Mutating a Three-Helix Minibinder Against a YaaL Family Protein

Target, a YaaL family protein from a Bacillota bacterium (possibly one domain of it): MRQLWTSIRDVLNRQFRLFEEETDDLEADNEEVVREAHQEWVGARNYFDNVTDPALVDYAIYAMQAAEKRYMYLLKRARERDGDA
Starting binder, a 75-residue minibinder: SEISEEEREALEEEARKAVRDLLEAVLESGGRAPPERVEEAARVARRLREVFTDSGMPAPPRLKALERLIAKLRA

In silico complex, binder last:
């Protein structure tokens, strides 16, 4: 009985540590997702710089604006998660 | 037209650069363009608009997009 209870406690403690690591990973993932959103904006900028077909200029600009809005949204969500603490 | 193809391409490149610079300024400023950068872009847009209007040529897509972007950032 005591060994079973100790084993359950060890399992719960391991899950708690995984929770903390997942929380840290979520904060790191938020920073990585924000960084990746910035890199996607850089990619859209490079596409816009190199677009040669006039019919695709609006698409290229919309792509940059979409990447910017996604970046700003992810920054806001990251702040709200930090602020909720 | 009164504008050569080379002159037209240069004007369109000015519009492209203005769009690019303004979007970069928005990103670097955390979602807001500095008012001075918006005013600079607006001066470029007005000058380019006058050139295409005076020449009787349709405004290119890059100029229209620049004007929409400026309007959005001022709203």
């Amino acid at each position: 009985m005591r060994q079973l209870w100790t084993s359950i406690r060890d399992v719960l403690n391991r899950q708690f540590r995984l929770f903390e690591e997942e929380t840290d990973d979520l904060e790191a993932d938020n920073e990585e997702v924000v960084r990746e959103a910035h890199q996607e904006w850089v990619g859209a900028r490079n596409y816009f710089d190199n677009v040669t077909d006039p019919a695709l200029v609006d698409y290229a600009i919309y792509a940059m604006q979409a990447a910017e809005k996604r970046y700003m949204y992810l920054l806001k969500r990251a702040r709200e998660r930090d602020g909720d603490a | 037209s009164e504008i050569s193809e080379e002159e037209r391409e240069a004007l369109e490149e000015e519009a492209r650069k203005a769009v690019r610079d303004l979007l970069e300024a928005v990103l670097e400023s955390g979602g807001r363009a500095p008012p001075e950068r918006v005013e600079e872009a607006a001066r470029v847009a007005r000058r380019l608009r006058e050139v295409f209007t005076d020449s009787g040529m349709p405004a290119p897509p890059r100029l229209k997009a620049l004007e929409r972007l400026i309007a959005k950032l001022r709203a």

The site lies mostly on the target's helices, with V51 contributed by a loop. It mixes a greasy, partly aromatic surface (W41, F48, V57, I61, M64, Y71, M72) with charged residues (R45, D49, D58, E68). The structures and the verdicts on binding are all computed; nothing here was measured at the bench.

In the starting design, most contacts come from the binder's helix 1. R16 and V19 lie against the target's F48, and V19 also reaches I61. R20 pairs with D49, E24 pairs with R45 and touches W41, L23 meets M64, V26 meets E68, and L27 sits among W41, E68 and Y71. From helix 3, R62 hydrogen-bonds to the backbone of V51 and touches V57, while R68 pairs with D58. Each round below changes the current lead, and a mutation is carried forward only if the prediction improves.

Round 1. The double mutation L27R/F52L changed two binder positions. L27, on helix 1, rested against the target's W41, E68 and Y71; F52, on helix 2, had no steady contact with the target. The pair was a poorer predicted binder, so the starting design stayed the lead. The model gave no trustworthy placement for either new side chain. Arginine probably suits the aromatic surface of W41 and Y71 less well than a greasy residue, but the two changes were not separated.

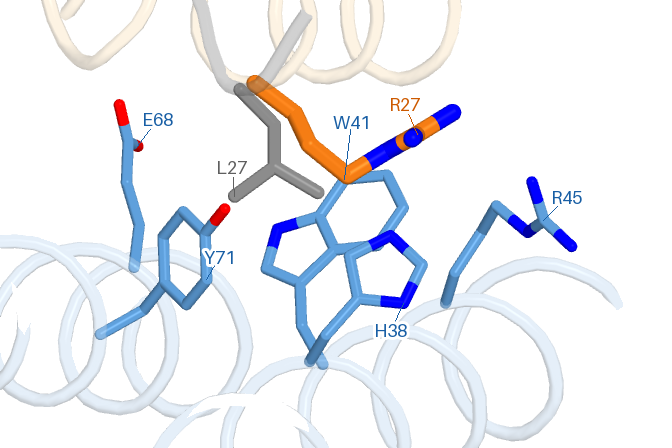
Close-up of L27R laid onto the earlier design's pose, with the old side chain in gray, the new one in orange and target residues H38, W41, R45, E68 and Y71 in blue. In every panel, a dashed line is a polar contact in that particular model; a bond that most other predictions lack is treated as absent in the text.

Round 2. A42V enlarged a small side chain on the binder's helix 2, a position with no steady target contact. The mutant came out far ahead in the prediction and became the current lead. V42 made no steady contact with the target either, so the interface does not explain the gain. Valine's extra greasy bulk may help the binder pack against itself, though that is only a guess.

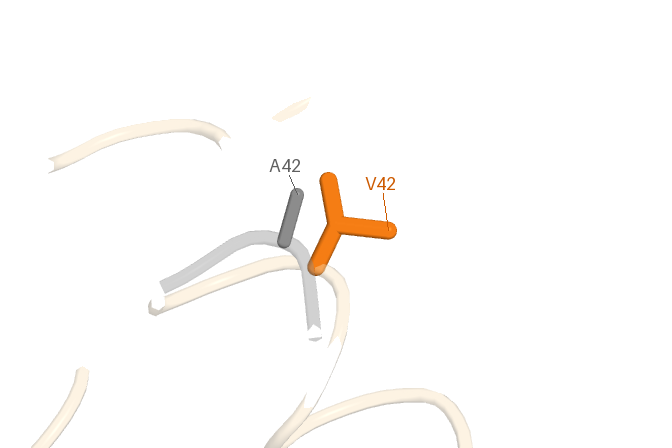
Close-up of A42V, where no target residue is close enough to be drawn.

Round 3. G31A added a single methyl group in the loop after helix 1, where G31 only grazed the target's E68 and M72. The modelled interaction got much weaker, and the lead was unchanged. No reliable position emerged for A31. Glycine gives a loop backbone more freedom than any other residue, and that freedom may matter here more than contact does.

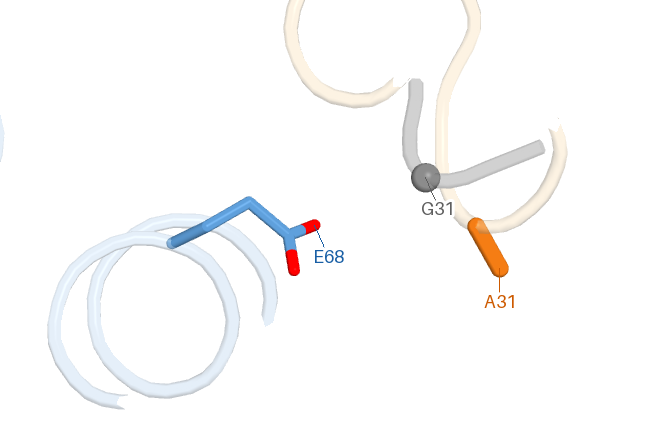
Close-up of G31A laid onto the earlier design's pose, with target residue E68.

Round 4. E24Y replaced an acid on helix 1 with an aromatic residue. E24 lay against the target's W41 and R45 and formed a salt bridge with R45. The mutation is expected to reduce affinity greatly, so E24 was kept. Y24 could not be placed with confidence. Tyrosine might have suited W41, but it carries no negative charge to pair with R45, which is the likeliest reason for the drop.

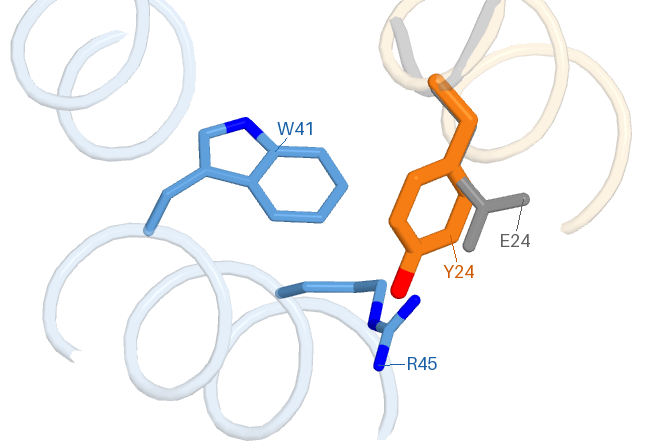
Close-up of E24Y laid onto the earlier design's pose, with target residues W41 and R45.

Round 5. L69E put a negative charge on helix 3, where L69 made only marginal contact with the target's Q65. The result was a much poorer predicted binder, and the lead held. The model offered no dependable contacts for E69. So slight a contact cannot account for so large a drop; perhaps the leucine matters more to the binder's own packing.

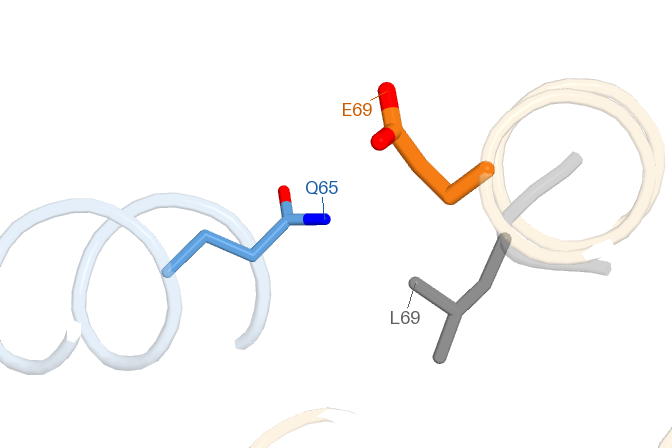
Close-up of L69E laid onto the earlier design's pose, with target residue Q65.

Round 6. L27F returned to the helix 1 position from round 1, this time trading one greasy side chain for a larger, aromatic one. In the current lead, L27 touched the target's W41, E68, Y71 and M72. The mutant was a better predicted binder and became the new lead. F27 kept all four contacts and added H38. The likely reason is size and aromaticity: a broad, flat ring suits a surface containing W41 and Y71.

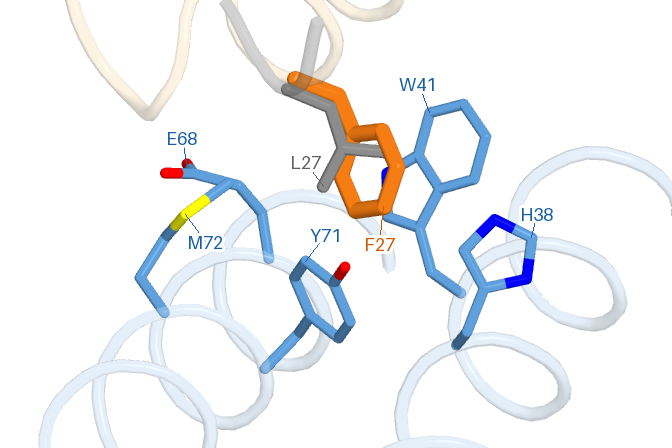
Close-up of L27F, with target residues H38, W41, E68, Y71 and M72.

Round 7. L23A trimmed a helix 1 leucine that rested on the target's M64. The mutant fell far behind in the prediction, and L23 stayed. A23 had no position the model could vouch for. Alanine is still nonpolar but much shorter, so it probably leaves M64 poorly covered.

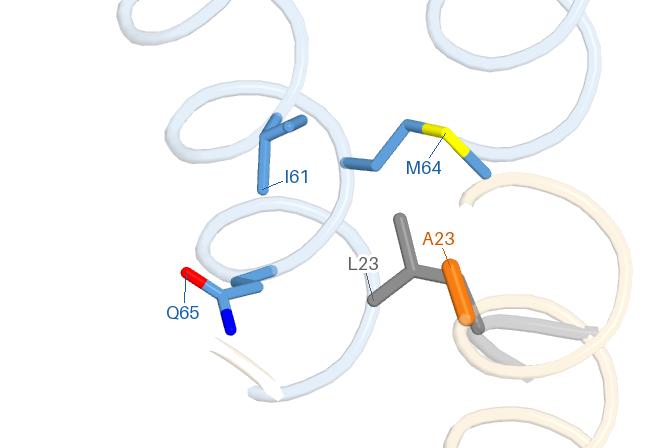
Close-up of L23A laid onto the earlier design's pose, with target residues I61, M64 and Q65.

Round 8. E24F/G31N combined two positions already tested singly. E24 touched the target's W41 and R45 and formed a salt bridge with R45; G31 only brushed E68 and M72. Together the mutations are expected to reduce affinity sharply, and neither was kept. Both new side chains lacked a well-supported placement. Phenylalanine, like tyrosine, cannot replace the charge facing R45, but the share of the loss due to each mutation is unknown.

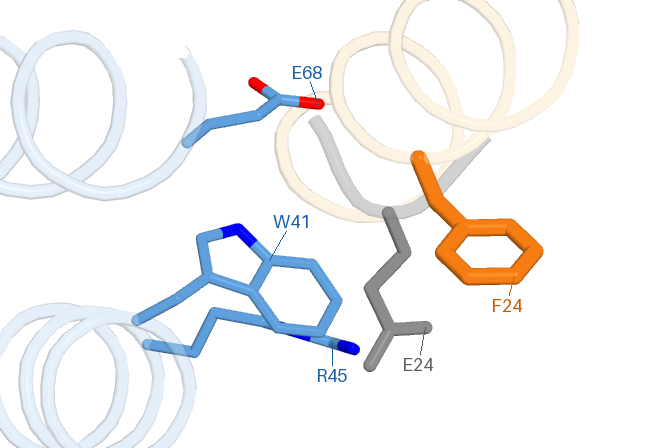
Close-up of E24F, with target residues W41, R45 and E68.

Round 9. P61K changed a proline at the helix 3 end of the interface, where P61 sat against the target's P54. The modelled interaction became far weaker, and the lead was retained. K61 made no contact that could be read with confidence. A charged, flexible lysine is probably a poor substitute for a compact nonpolar residue facing another proline.

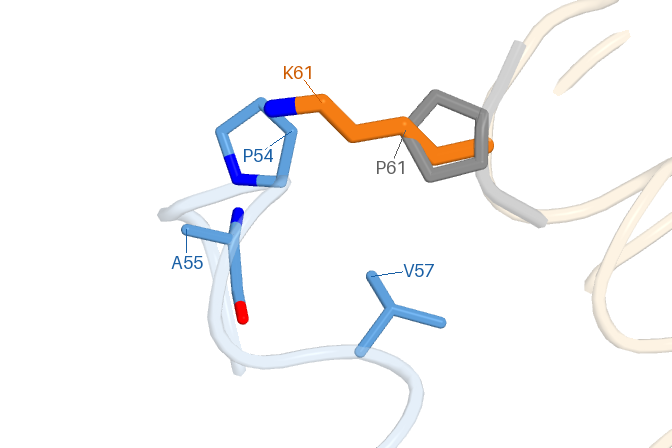
Close-up of P61K laid onto the earlier design's pose, with target residues P54, A55 and V57.

Round 10. L69F tried a bulkier greasy residue at the helix 3 position from round 5, where L69 barely reached the target's Q65. It was a much poorer predicted binder, so the leucine remained. F69 had no settled placement. Since this residue is nonpolar too, polarity cannot be the whole story; the extra size may not fit.

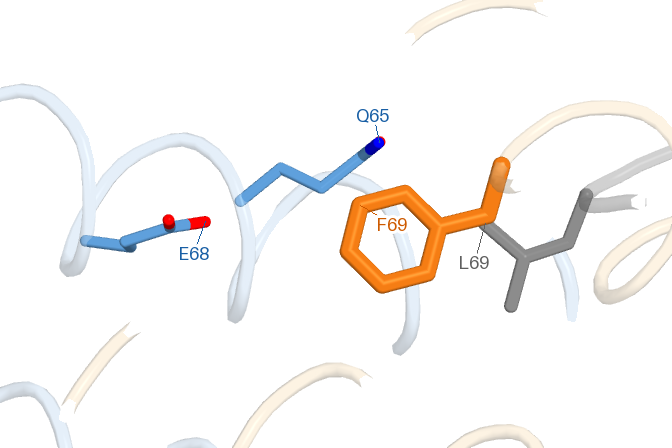
Close-up of L69F, with target residues Q65 and E68.

Round 11. L69A went the other way, shrinking the same leucine and its slight contact with the target's Q65. Again the mutant came out far behind, and the lead did not change. A69 had no steady contact with the target, and the binder's E24 lost its packing on R45. The contacts explain this only in part, but alanine may simply be too small for the space leucine fills.

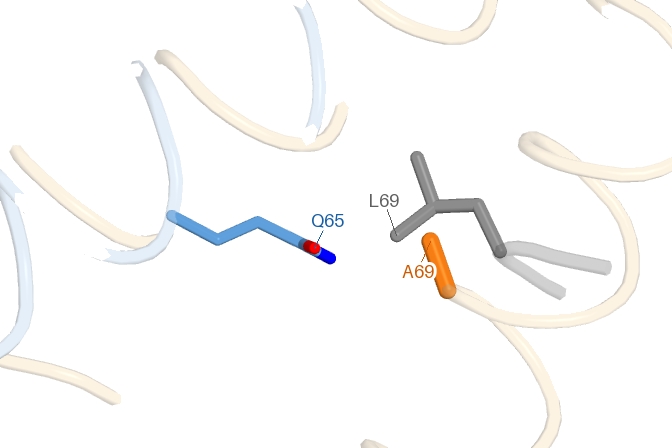
Close-up of L69A, with target residue Q65.

Round 12. F27R/P61A changed both ends of the interface at once. F27 touched the target's H38, W41, E68, Y71 and M72, and P61 sat against P54. The double mutant is expected to bind far more weakly, and the lead kept both original residues. Neither replacement had a trustworthy position. Losing the aromatic ring beside W41 and Y71 is a plausible cause, but the effect of P61A cannot be separated from it.

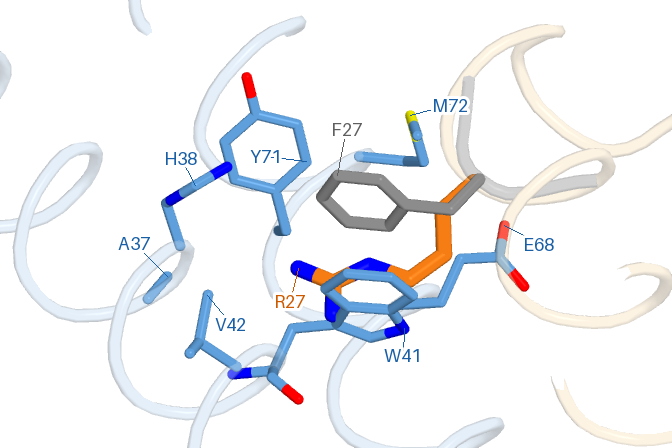
Close-up of F27R laid onto the earlier design's pose, with target residues A37, H38, W41, V42, E68, Y71 and M72.

Round 13. R20Y removed a positive charge from helix 1. R20 lay against the target's R45, F48 and D49; it formed a salt bridge with D49, although R45, of like charge, was also close. The mutant was a far poorer predicted binder, and R20 stayed. The model could not settle Y20. Tyrosine might still have met F48, but it cannot supply the positive charge that pairs with D49, which probably outweighs any relief from R45.

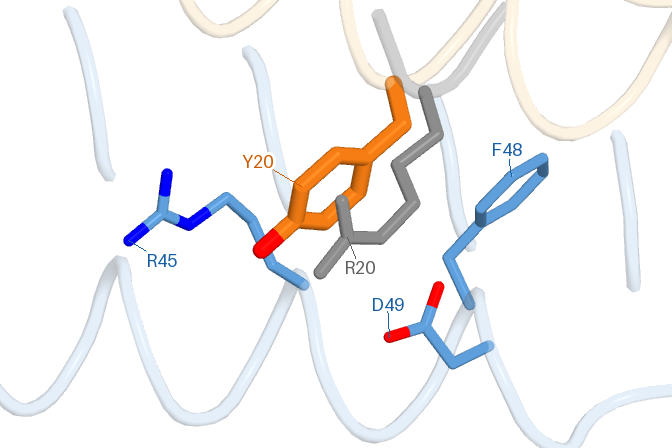
Close-up of R20Y, with target residues R45, F48 and D49.

Round 14. G31Y placed a large aromatic side chain in the loop where glycine only skimmed the target's E68 and M72. The modelled interaction weakened greatly, leaving the lead as it was. Y31 had no clear resting place, despite its greater reach. As with alanine, the likely problem is the loss of glycine's backbone freedom.

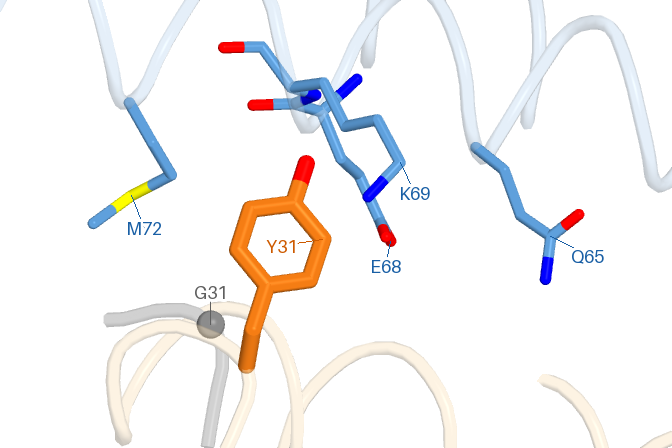
Close-up of G31Y, with target residues Q65, E68, K69 and M72.

Round 15. V26S/R62K paired a helix 1 change with one on helix 3. V26 made slight contact with the target's E68, while R62 hydrogen-bonded to the backbone of V51 and touched V57. The double mutant came out ahead in the prediction and became the current lead. S26 formed a hydrogen bond to E68, and K62 kept both of R62's contacts. Elsewhere, R16 packed on D49 and F27's backbone hydrogen-bonded to E68. A polar serine beside a charged glutamate is a sensible match, but the gain belongs to the pair.

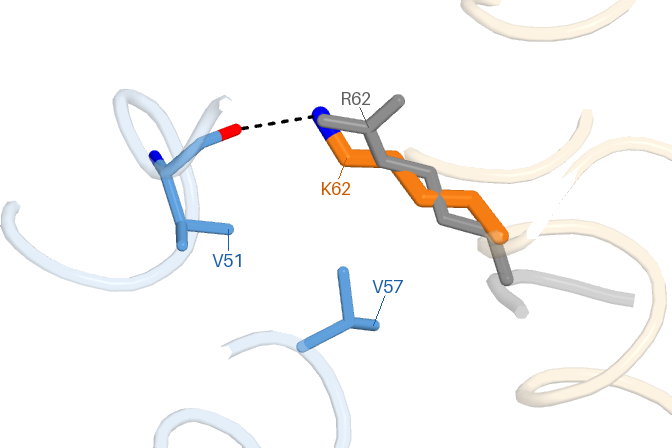
Close-up of R62K, with target residues V51 and V57.

Round 16. L23I swapped one greasy residue for another of equal size but different branching. L23 touched the target's M64 and Q65. The mutant was a much poorer predicted binder, and leucine stayed in the lead. I23 kept Q65 but lost M64. F27 gained K69, and K62 gained F48 and its backbone, yet R16's salt bridge with D49 and E24's packing on W41 and R45 disappeared. Leucine's shape probably suits M64 better.

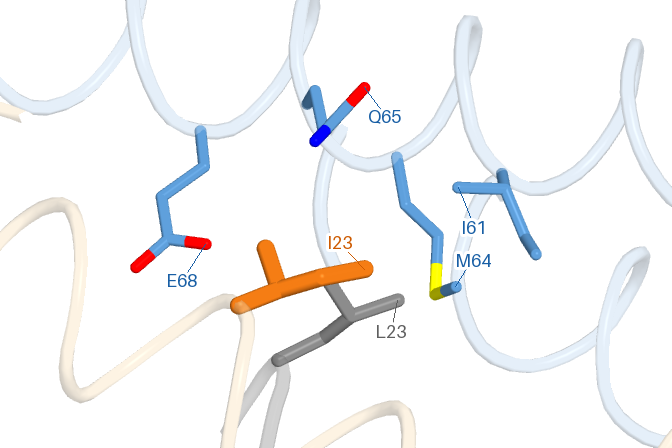
Close-up of L23I, with target residues I61, M64, Q65 and E68.

Round 17. R16F exchanged a charged helix 1 residue for an aromatic one. R16 packed on the target's F48 and D49 and formed a salt bridge with D49. The mutation is expected to reduce affinity severely, so the lead stood. F16 packed on V57 instead, while R20 lost its packing on R45 and K62 lost its contacts with V51 and V57. The missing positive charge opposite D49 is the likeliest cause.

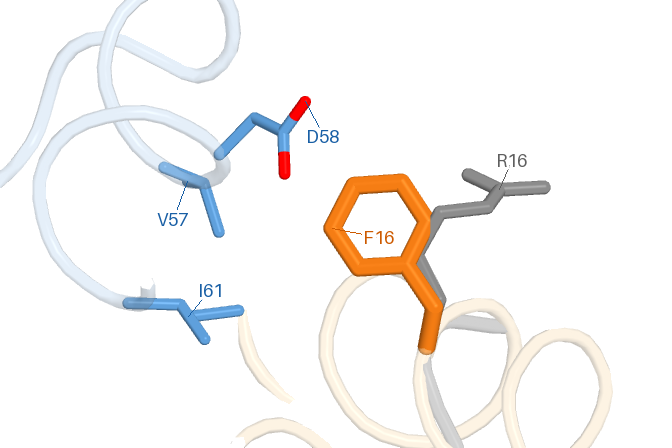
Close-up of R16F, with the old binder laid onto the new pose and target residues V57, D58 and I61.

The overall best is therefore the lead from round 15, which carries A42V, L27F and V26S/R62K and is a far better predicted binder than the starting design.

Final binder: SEISEEEREALEEEARKAVRDLLEASFESGGRAPPERVEEAVRVARRLREVFTDSGMPAPPKLKALERLIAKLRA

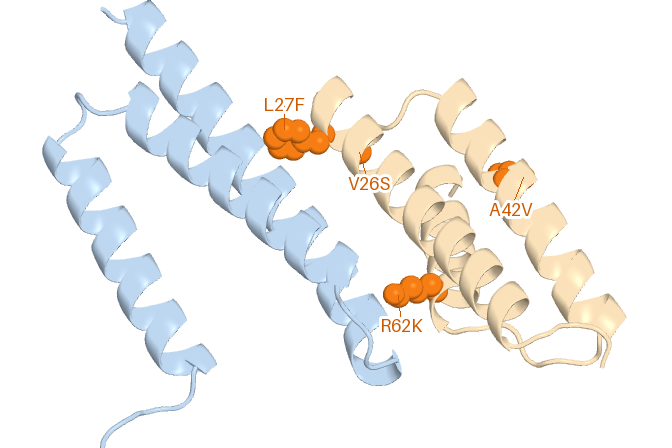
The whole final complex, with the target in pale blue, the binder in pale orange and the side chains that differ from the start as orange spheres.

What does this target want from a binder? The predictions favor a helix 1 that alternates charge with grease. Positions 16 and 20 call for positive side chains facing the target's D49, and position 24 for a negative one facing R45; aromatic replacements there fared badly, though E24F was tested only alongside G31N. Position 23 favors leucine, since both a shorter and a differently branched residue lost ground. Position 27 wants a large aromatic residue against W41 and Y71, and arginine should be avoided, although it was only tried in pairs. Serine at 26 and lysine at 62 look compatible with E68 and with V51 and V57, but their separate effects are unknown.

Some positions matter beyond their visible contacts. The predictions favor glycine at 31, leucine at 69 and valine at 42, even though these residues touch the target little or not at all. Proline at 61 is preferred to lysine against P54, while alanine there remains unresolved. V19, near F48 and I61, and R68, paired with D58, were never varied, so their contacts look useful but untested. The broad lesson is to match charge with charge and aromatic with aromatic, and to be wary of changing a residue just because it seems to do little at the interface.